Q: Which surface of 6-carboxy-5,6,7,8-tetrahydropterin synthase does this 65-residue minibinder cover?

Target sequence: MWEISKEFDFCYGHRVWSQSLNIEFSLDGCLMCRHLHGHQGKVIVYLKSDKVKDGMVTDFKHLNWFKKFLDDILDHKFIIDINDPLFSTLLPMIDKKDLIDFEEGYKTVNLKGFQNELLELYESYIIVNFVPTSENISEWLLKIVQEKMNKIDVKVSKIEFLETPKSKSTFYARS

Starting binder: GPATLSNEEIADIQLQVIRSRKRRGKGDFSNPHNLGDLLDEILARLEVELRAAERRQRREERRRQ

This is the structural model for those sequences.
């Protein structure tokens, strides 16, 4: 069994909400500002195989698409859950049925009819259907990578996601 | 019922905050802290406006009694 890995960077914001935090969100504090975080994130993709071809598990260039995905889609975006209680507050002019779906499991705002600085804000959102914790993001990214790498019969072993240099979440592929 | 802001009022507040931050040189969203700070300021401003709407609603209810 061989395992190889490659490291990627992107920066993002996210809002982590929970049904259990209602007691902490009294009007005596800045209730609406909690869990709005920006990060310089790091993603490490681990690939595995029982065999090597030409001495390699795979060519690392087969992960260039993932670098492009991070750079073009996720980098400098705010990740928000479609079920976030503040969704309609943060996206007041947006009908959820008009969101644009992508096969990777995220949605974007349909920007038709927006101009000026609101366009800039609304194009900065990436909409998901899970609470965007580091745990859930790592699982999501593994599914994206595995779906793509299946096309060339390369197995993903795990994804490590570091929100900070000292904070890591790991999601292991199931078999 | 509880005081609310219309979607148009919320969008107008968002626009005001974005433009204010750009005038202050804080509109570079390539830094994720600037994007987070923008959203924090929007939410703080919306909380202020919601509280003001609540005060107006209570004054109107008192006048009807």
């Amino acid at each position: 069994m061989w395992e190889i890995s490659k490291e990627f960077d992107f920066c993002y914001g996210h809002r982590v909400w929970s049904q259990s935090l209602n007691i902490e969100f009294s009007l005596d504090g800045c209730l609406m500002c909690r869990h709005l975080h920006g990060h310089q994130g790091k993603v490490i993709v681990y690939l595995k195989s029982d065999k090597v071809k030409d001495g390699m598990v795979t060519d690392f260039k087969h992960l260039n698409w993932f670098k492009k995905f991070l750079d073009d889609i996720l980098d400098h975006k705010f990740i928000i859950d479609i079920n976030d209680p503040l969704f309609s507050t943060l996206l007041p002019m947006i009908d959820k049925k008009d969101l644009i779906d992508f096969e990777e499991g995220y949605k974007t705002v349909n920007l038709k009819g927006f101009q000026n600085e609101l366009l800039e804000l609304y194009e900065s959102y990436i909409i998901v259907n899970f609470v965007p914790t580091s745990e859930n993001i790592s699982e999501w990214l593994l599914k994206i990578v595995q779906e793509k790498m299946n096309k060339i019969d390369v197995k993903v072993s795990k994804i490590e996601f570091l929100e900070t240099p000292k904070s890591k979440s790991t999601f292991y592929a199931r078999s | 019922g509880p005081a609310t802001l219309s979607n148009e009022e919320i969008a107008d507040i968002q626009l005001q905050v974005i433009r204010s931050r750009k005038r202050r040189g804080k509109g570079d969203f390539s830094n994720p802290h600037n994007l987070g700070d923008l959203l924090d300021e929007i939410l703080a401003r919306l909380e202020v406006e919601l509280r003001a709407a609540e005060r107006r609603q209570r004054r109107e209810e008192r006048r009807r009694q």

A: Its first helix lies along the target's Pro92, Met93 and the helix bearing Glu117. Its second crosses the target's Phe78, Leu36 and Leu86. All structures and binding changes here are computed, with none measured experimentally.

Q: The binder's Ala11 packs on target Met93, and Ala44 grazes target Cys33. Do Ala11→Gln and Ala44→Arg make a better or worse binder?

A: A worse one, by prediction. Gln11 still touches Met93 and Arg44 finds no steady partner. The longer side chains seem to add little, but neither can be blamed individually.

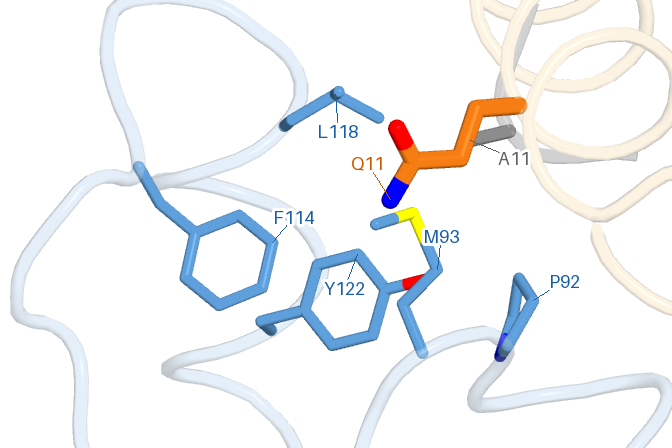
Ala11→Gln near Pro92 and Met93, with the old side chain gray, the new one orange and target residues blue. Each close-up shows one of several predicted models, with close polar atoms joined by dashes; a bond that most other predictions lack is treated as absent in the text.

Q: Leu43, in the second helix, packs on the target's Met32, Leu36, Leu86 and Leu90. How does Leu43→Glu affect the bound state?

A: It is predicted to be destabilised, with no reliable placement of the binder. Burying a carboxylate among these greasy residues is probably costly.

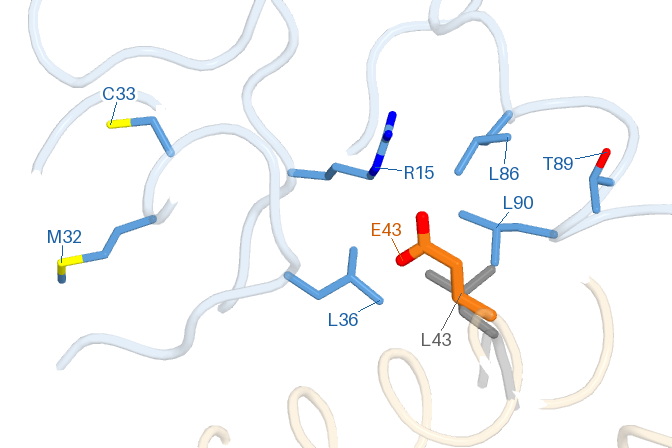
Leu43→Glu amid target Met32, Leu36, Leu86 and Leu90.

Q: The binder's Gly36, in that helix, has no steady contact. What happens to binding with Gly36→Ala?

A: Predicted binding goes up. Ala36 packs on target Leu36 and His37, and binder Asp40 gains a salt bridge to target Arg34. The methyl group probably fills a gap and steadies the helix. This becomes the parent sequence, on which later steps build.

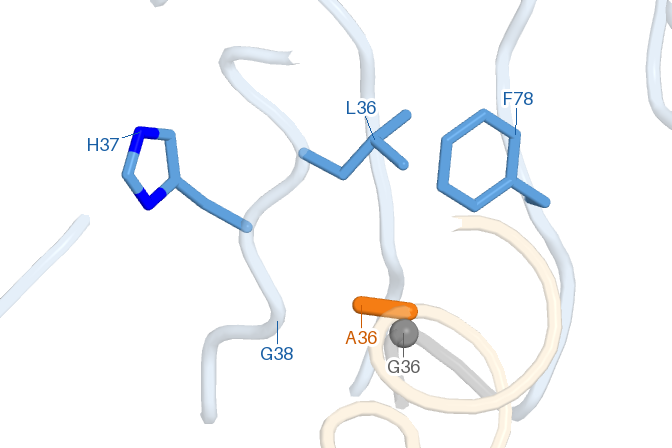
Gly36→Ala beside target Leu36 and His37.

Q: In the first helix, Gln14 packs on target Pro92 and hydrogen-bonds to Tyr122 and the Leu90 backbone. Leu15 packs on target Asn116, Glu117 and Leu118. Do Gln14→Val and Leu15→Glu help or hurt?

A: They hurt predicted binding badly, and no dependable pose emerges. Valine cannot make those hydrogen bonds, and glutamate puts like charge near Glu117; either could be responsible.

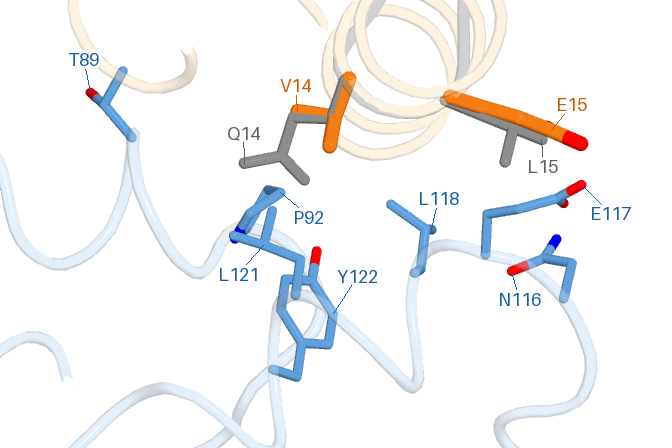
Gln14→Val and Leu15→Glu overlaid on the parent pose, near target Pro92, Glu117 and Tyr122.

Q: Leu39 rests on the target's Phe78 and Tyr125, and Leu43 on its Leu31, Arg34, Leu86 and Leu90. What is the impact of Leu39→Tyr with Leu43→Val?

A: The modelled complex is greatly destabilised. Tyr39 adds contacts, including a hydrogen bond to target Ser124, but Val43 only brushes target Leu36 and Leu90. Valine may be too short, or tyrosine too bulky.

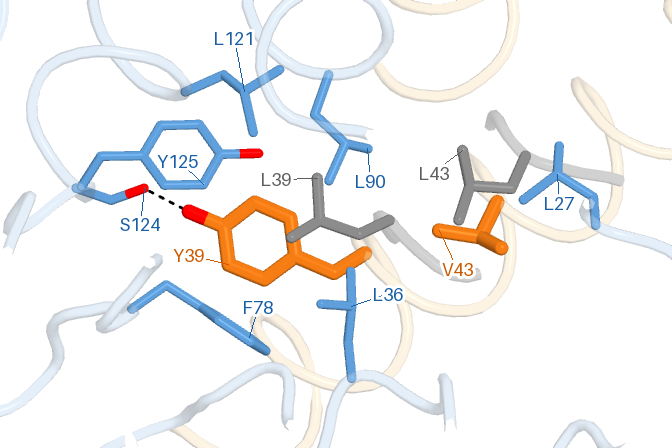
Leu39→Tyr and Leu43→Val near target Phe78, Leu90 and Ser124.

Q: Asn7 packs on target Pro92 and hydrogen-bonds to its backbone. What happens with Asn7→Asp plus Gln14→Met, which replaces the glutamine bonded to Leu90 and Tyr122?

A: Binding is expected to stay put. Asp7 bonds to the target's Met93 backbone, while Met14 packs on its Leu90, Pro92, Leu118 and Leu121. Hydrophobic packing may offset the lost hydrogen bonds.

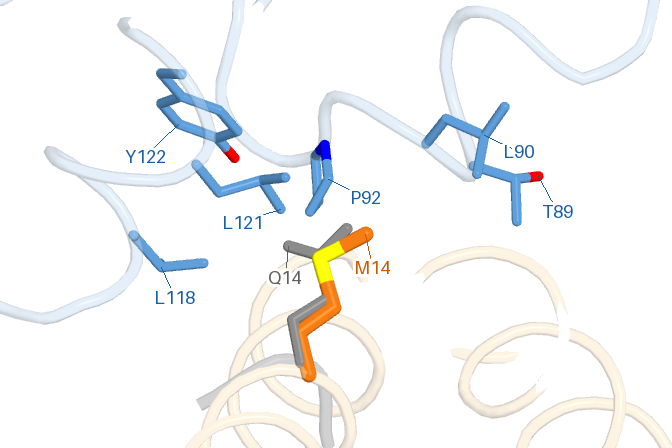
Gln14→Met among target Leu90, Pro92, Leu118 and Leu121.

Q: Ile10, like Gln14, touches target Pro92. Is the binder better or worse with Ile10→Val and Gln14→Met?

A: Worse, the prediction says. Both still reach Pro92, but Met14 misses target Leu118 this time. The smaller valine may pack less well, though neither substitution is tested alone.

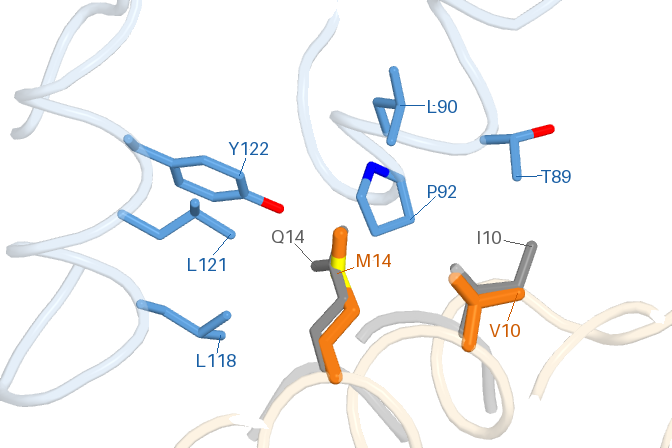
Ile10→Val and Gln14→Met around target Leu90 and Pro92.

Q: His33, early in the second helix, lies against target Gly38. What does His33→Gln do to the bound state?

A: It is essentially unaltered in the model. Gln33 only skims Gly38, suggesting that this contact contributes little.

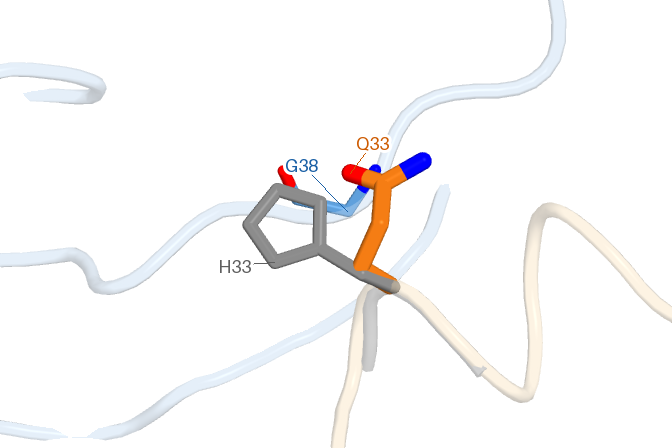
His33→Gln beside target Gly38.

Q: What becomes of binding with Gln14→Phe and Leu39→Trp, replacing the partner of target Leu90 and Tyr122 and that of Phe78 and Tyr125?

A: Predicted binding falls sharply, with no convincing docking. Either large ring could overcrowd its site, and phenylalanine also gives up the hydrogen bonds.

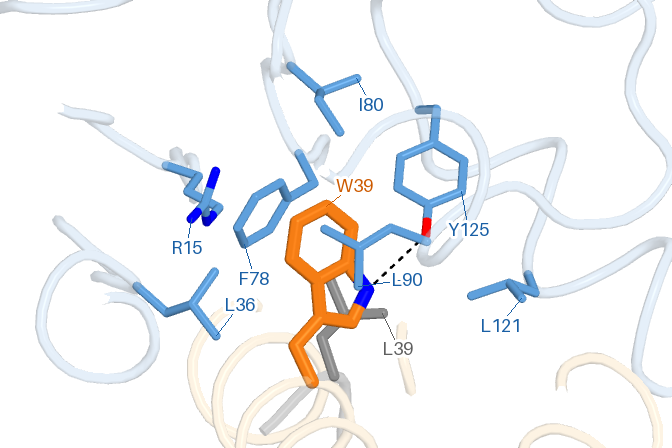
Leu39→Trp near target Leu36, Phe78 and Tyr125.

Q: Glu54, late in the second helix, has no steady partner. Does Glu54→Gln improve or weaken the binder?

A: Neither; predicted binding stays comparable. Gln54 just grazes target Asp28, probably too peripheral a contact to matter.

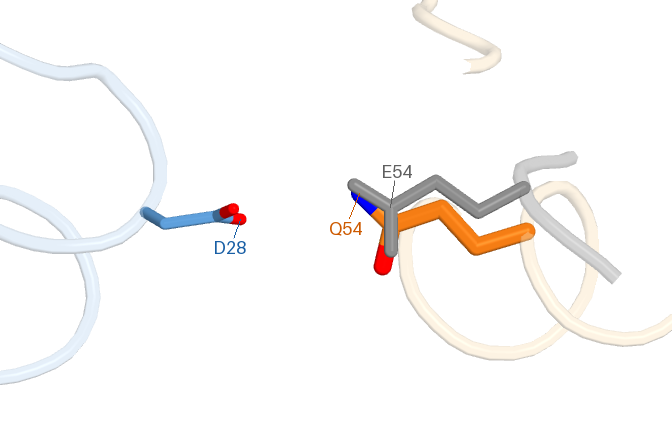
Glu54→Gln near target Asp28.

Q: Asn7 bonds to the target's Pro92 backbone, while Ile13 makes no lasting contact. How do Asn7→Pro and Ile13→Val affect the complex?

A: It is predicted to be stabilised. Pro7 packs on Pro92 without the hydrogen bond, and Val13 stays off the target. The binder's Ile10 and Gln14 gain contacts with target Thr89. Proline may suit the helix's first turn, but the credit belongs to the pair. Both enter the parent sequence.

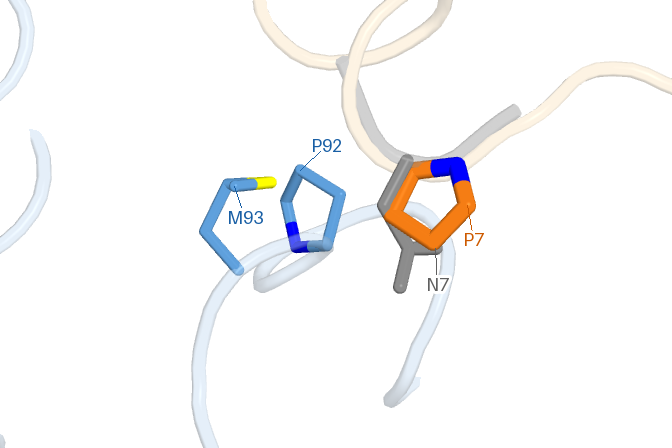
Asn7→Pro beside target Pro92 and Met93.

Q: Leu43 now touches the target's Leu31, Arg34 and Leu86. What happens in the Leu43→Ile variant?

A: Modelled binding goes down. Ile43 keeps only Leu86. Branching close to the backbone, as valine also does, seems to fit this patch poorly.

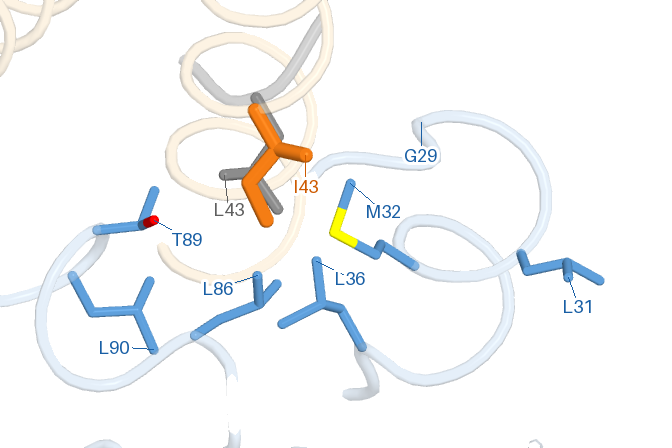
Leu43→Ile near target Leu31 and Leu86.

Q: Phe29, in the loop between the binder's helices, packs on target Glu120 and Leu121. Does Phe29→Leu help or hurt?

A: It hurts, by prediction. Leu29 touches Glu120 but loses Leu121, so the ring's reach appears useful.

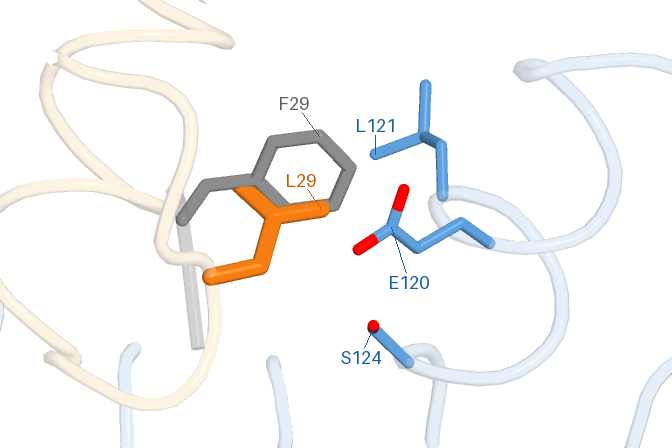
Phe29→Leu by target Glu120 and Leu121.

Q: Leu15 covers target Asn116, Glu117 and Leu118, and Glu54 now sits near the like-charged target Asp28. What is the impact of Leu15→Val with Glu54→Gln?

A: Strong predicted destabilisation, with no trustworthy pose. Glu54→Gln was neutral on the earlier parent, so suspicion falls on valine, which is shorter and less suited to helices.

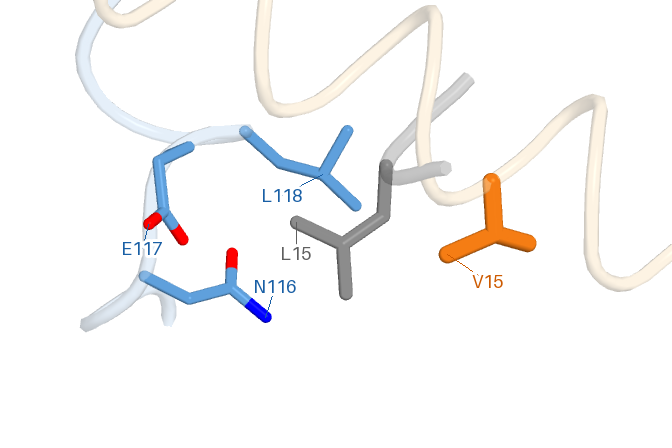
Leu15→Val overlaid on the parent pose, near target Asn116, Glu117 and Leu118.

Q: Glu49 has no steady target contact. What happens when Glu49→Leu joins Glu54→Gln, near target Asp28?

A: Predicted binding drops steeply, and the binder's placement is uncertain. The contacts do not explain this. Removing two acids might disturb the arginine-rich helix itself.

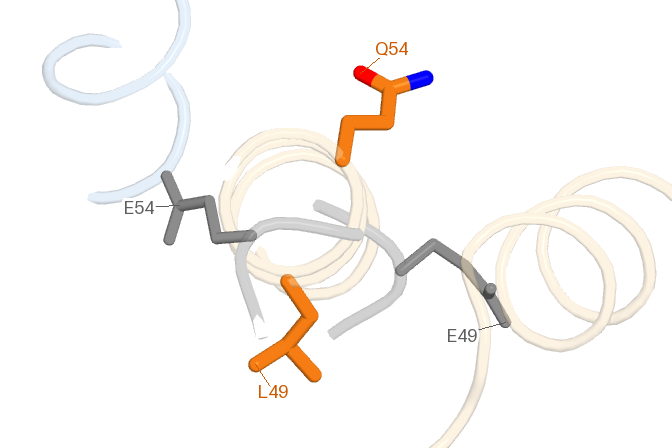
Glu49→Leu and Glu54→Gln overlaid on the parent pose, with no target residue close enough to draw.

Q: Lys22 packs on target Glu117 and forms a salt bridge with Glu120. Does Lys22→Phe give a better or worse binder?

A: A worse one in the model. Phe22 holds no steady contact, probably because an uncharged ring offers this acidic patch little.

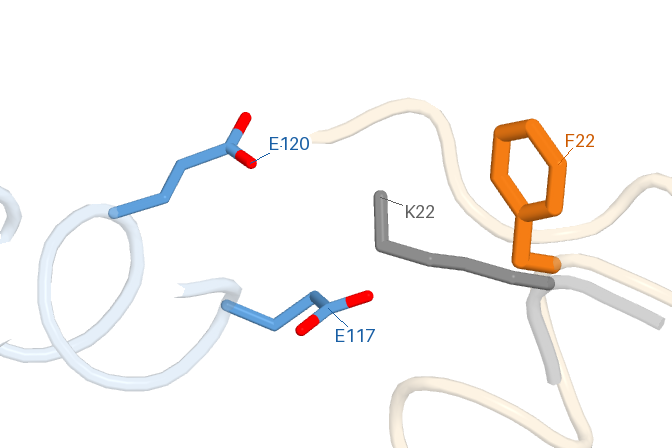
Lys22→Phe near target Glu117 and Glu120.

Q: How does Leu15→Glu alone affect the bound state, given leucine's packing on target Asn116, Glu117 and Leu118?

A: It is predicted to be severely destabilised, without a credible pose. This substitution needs no help from Gln14→Val to do damage. With the valine result, it suggests that leucine's nonpolar reach matters, and repulsion from Glu117 may add to the cost.

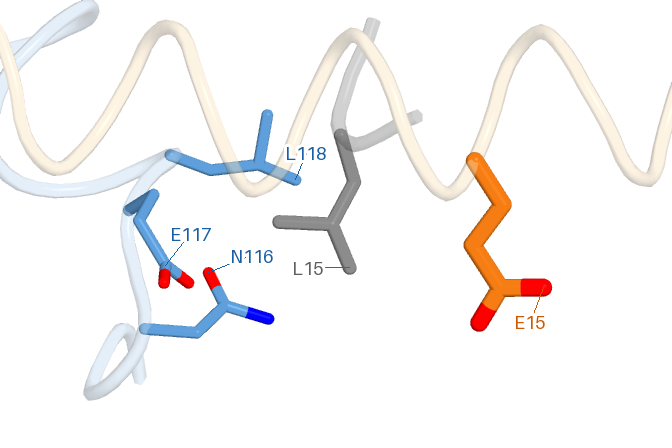
Leu15→Glu overlaid on the parent pose, near target Glu117 and Leu118.

Q: His33 only brushes target Gly38 in the current parent. What happens with His33→Gln here?

A: Predicted binding holds steady. Gln33 hydrogen-bonds to the Gly38 backbone, but the bond may merely replace one to water.

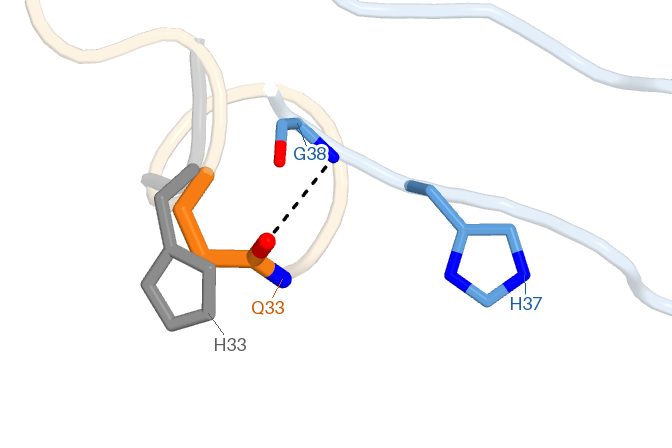
His33→Gln near target His37 and Gly38.

Q: Asp40 packs against target Arg34 and forms a salt bridge with it. Does Asp40→Tyr strengthen or weaken the binder?

A: It weakens predicted binding. Tyr40 reaches the target's Cys30, Cys33 and Leu36, while binder Ala36 loses touch with that leucine. The new packing apparently cannot repay the lost charge pair.

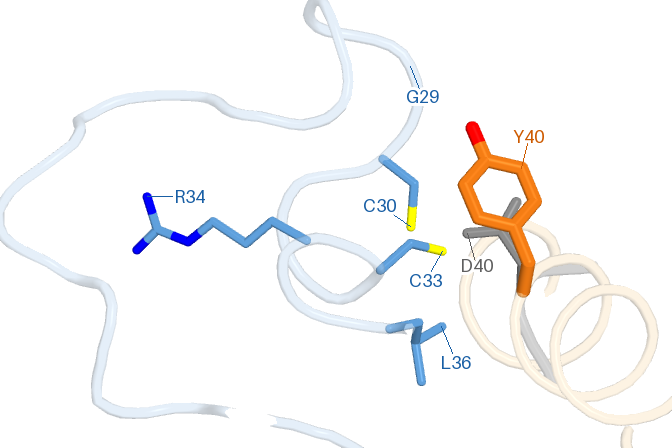
Asp40→Tyr near target Cys30, Cys33, Arg34 and Leu36.

Q: Which design comes out best overall?

A: The one carrying Asn7→Pro, Ile13→Val and Gly36→Ala. It is predicted to bind far better than the start, with a confidently modelled interface.

Final binder: GPATLSPEEIADVQLQVIRSRKRRGKGDFSNPHNLADLLDEILARLEVELRAAERRQRREERRRQ

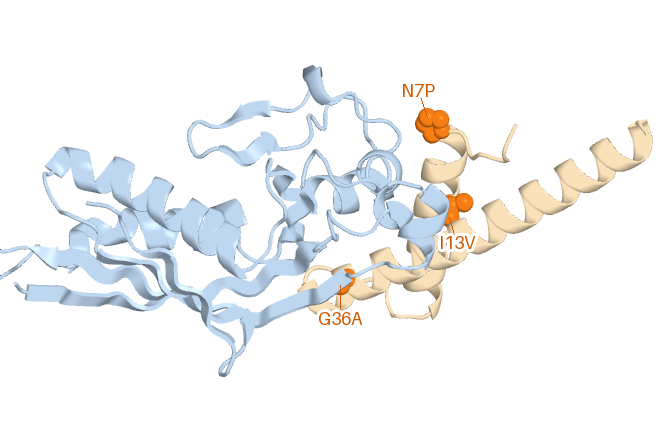
The final complex, with the target pale blue, the binder pale orange and side chains that differ from the start as orange spheres.

Q: What does this target want from a binder?

A: The predictions favor well-fitted nonpolar side chains: Leu15 against target Leu118, Phe29 reaching target Leu121, Leu43 on target Leu31 and Leu86, and a small Ala36 against target Leu36 and His37. They also favor charge pairs, binder Lys22 with target Glu120 and binder Asp40 with target Arg34.

Evidence from paired substitutions is less direct, but supports Pro7 with Val13, Ile10 on target Pro92, Leu39 on target Phe78, and a long, flexible residue such as glutamine at binder position 14. Positions 33 and 54 each tolerate glutamine alone.

The predictions argue against glutamate or valine at binder positions 15 and 43, isoleucine at 43, large rings at 14 and 39 together, removing both acids at 49 and 54, and trading salt bridges for aromatic bulk.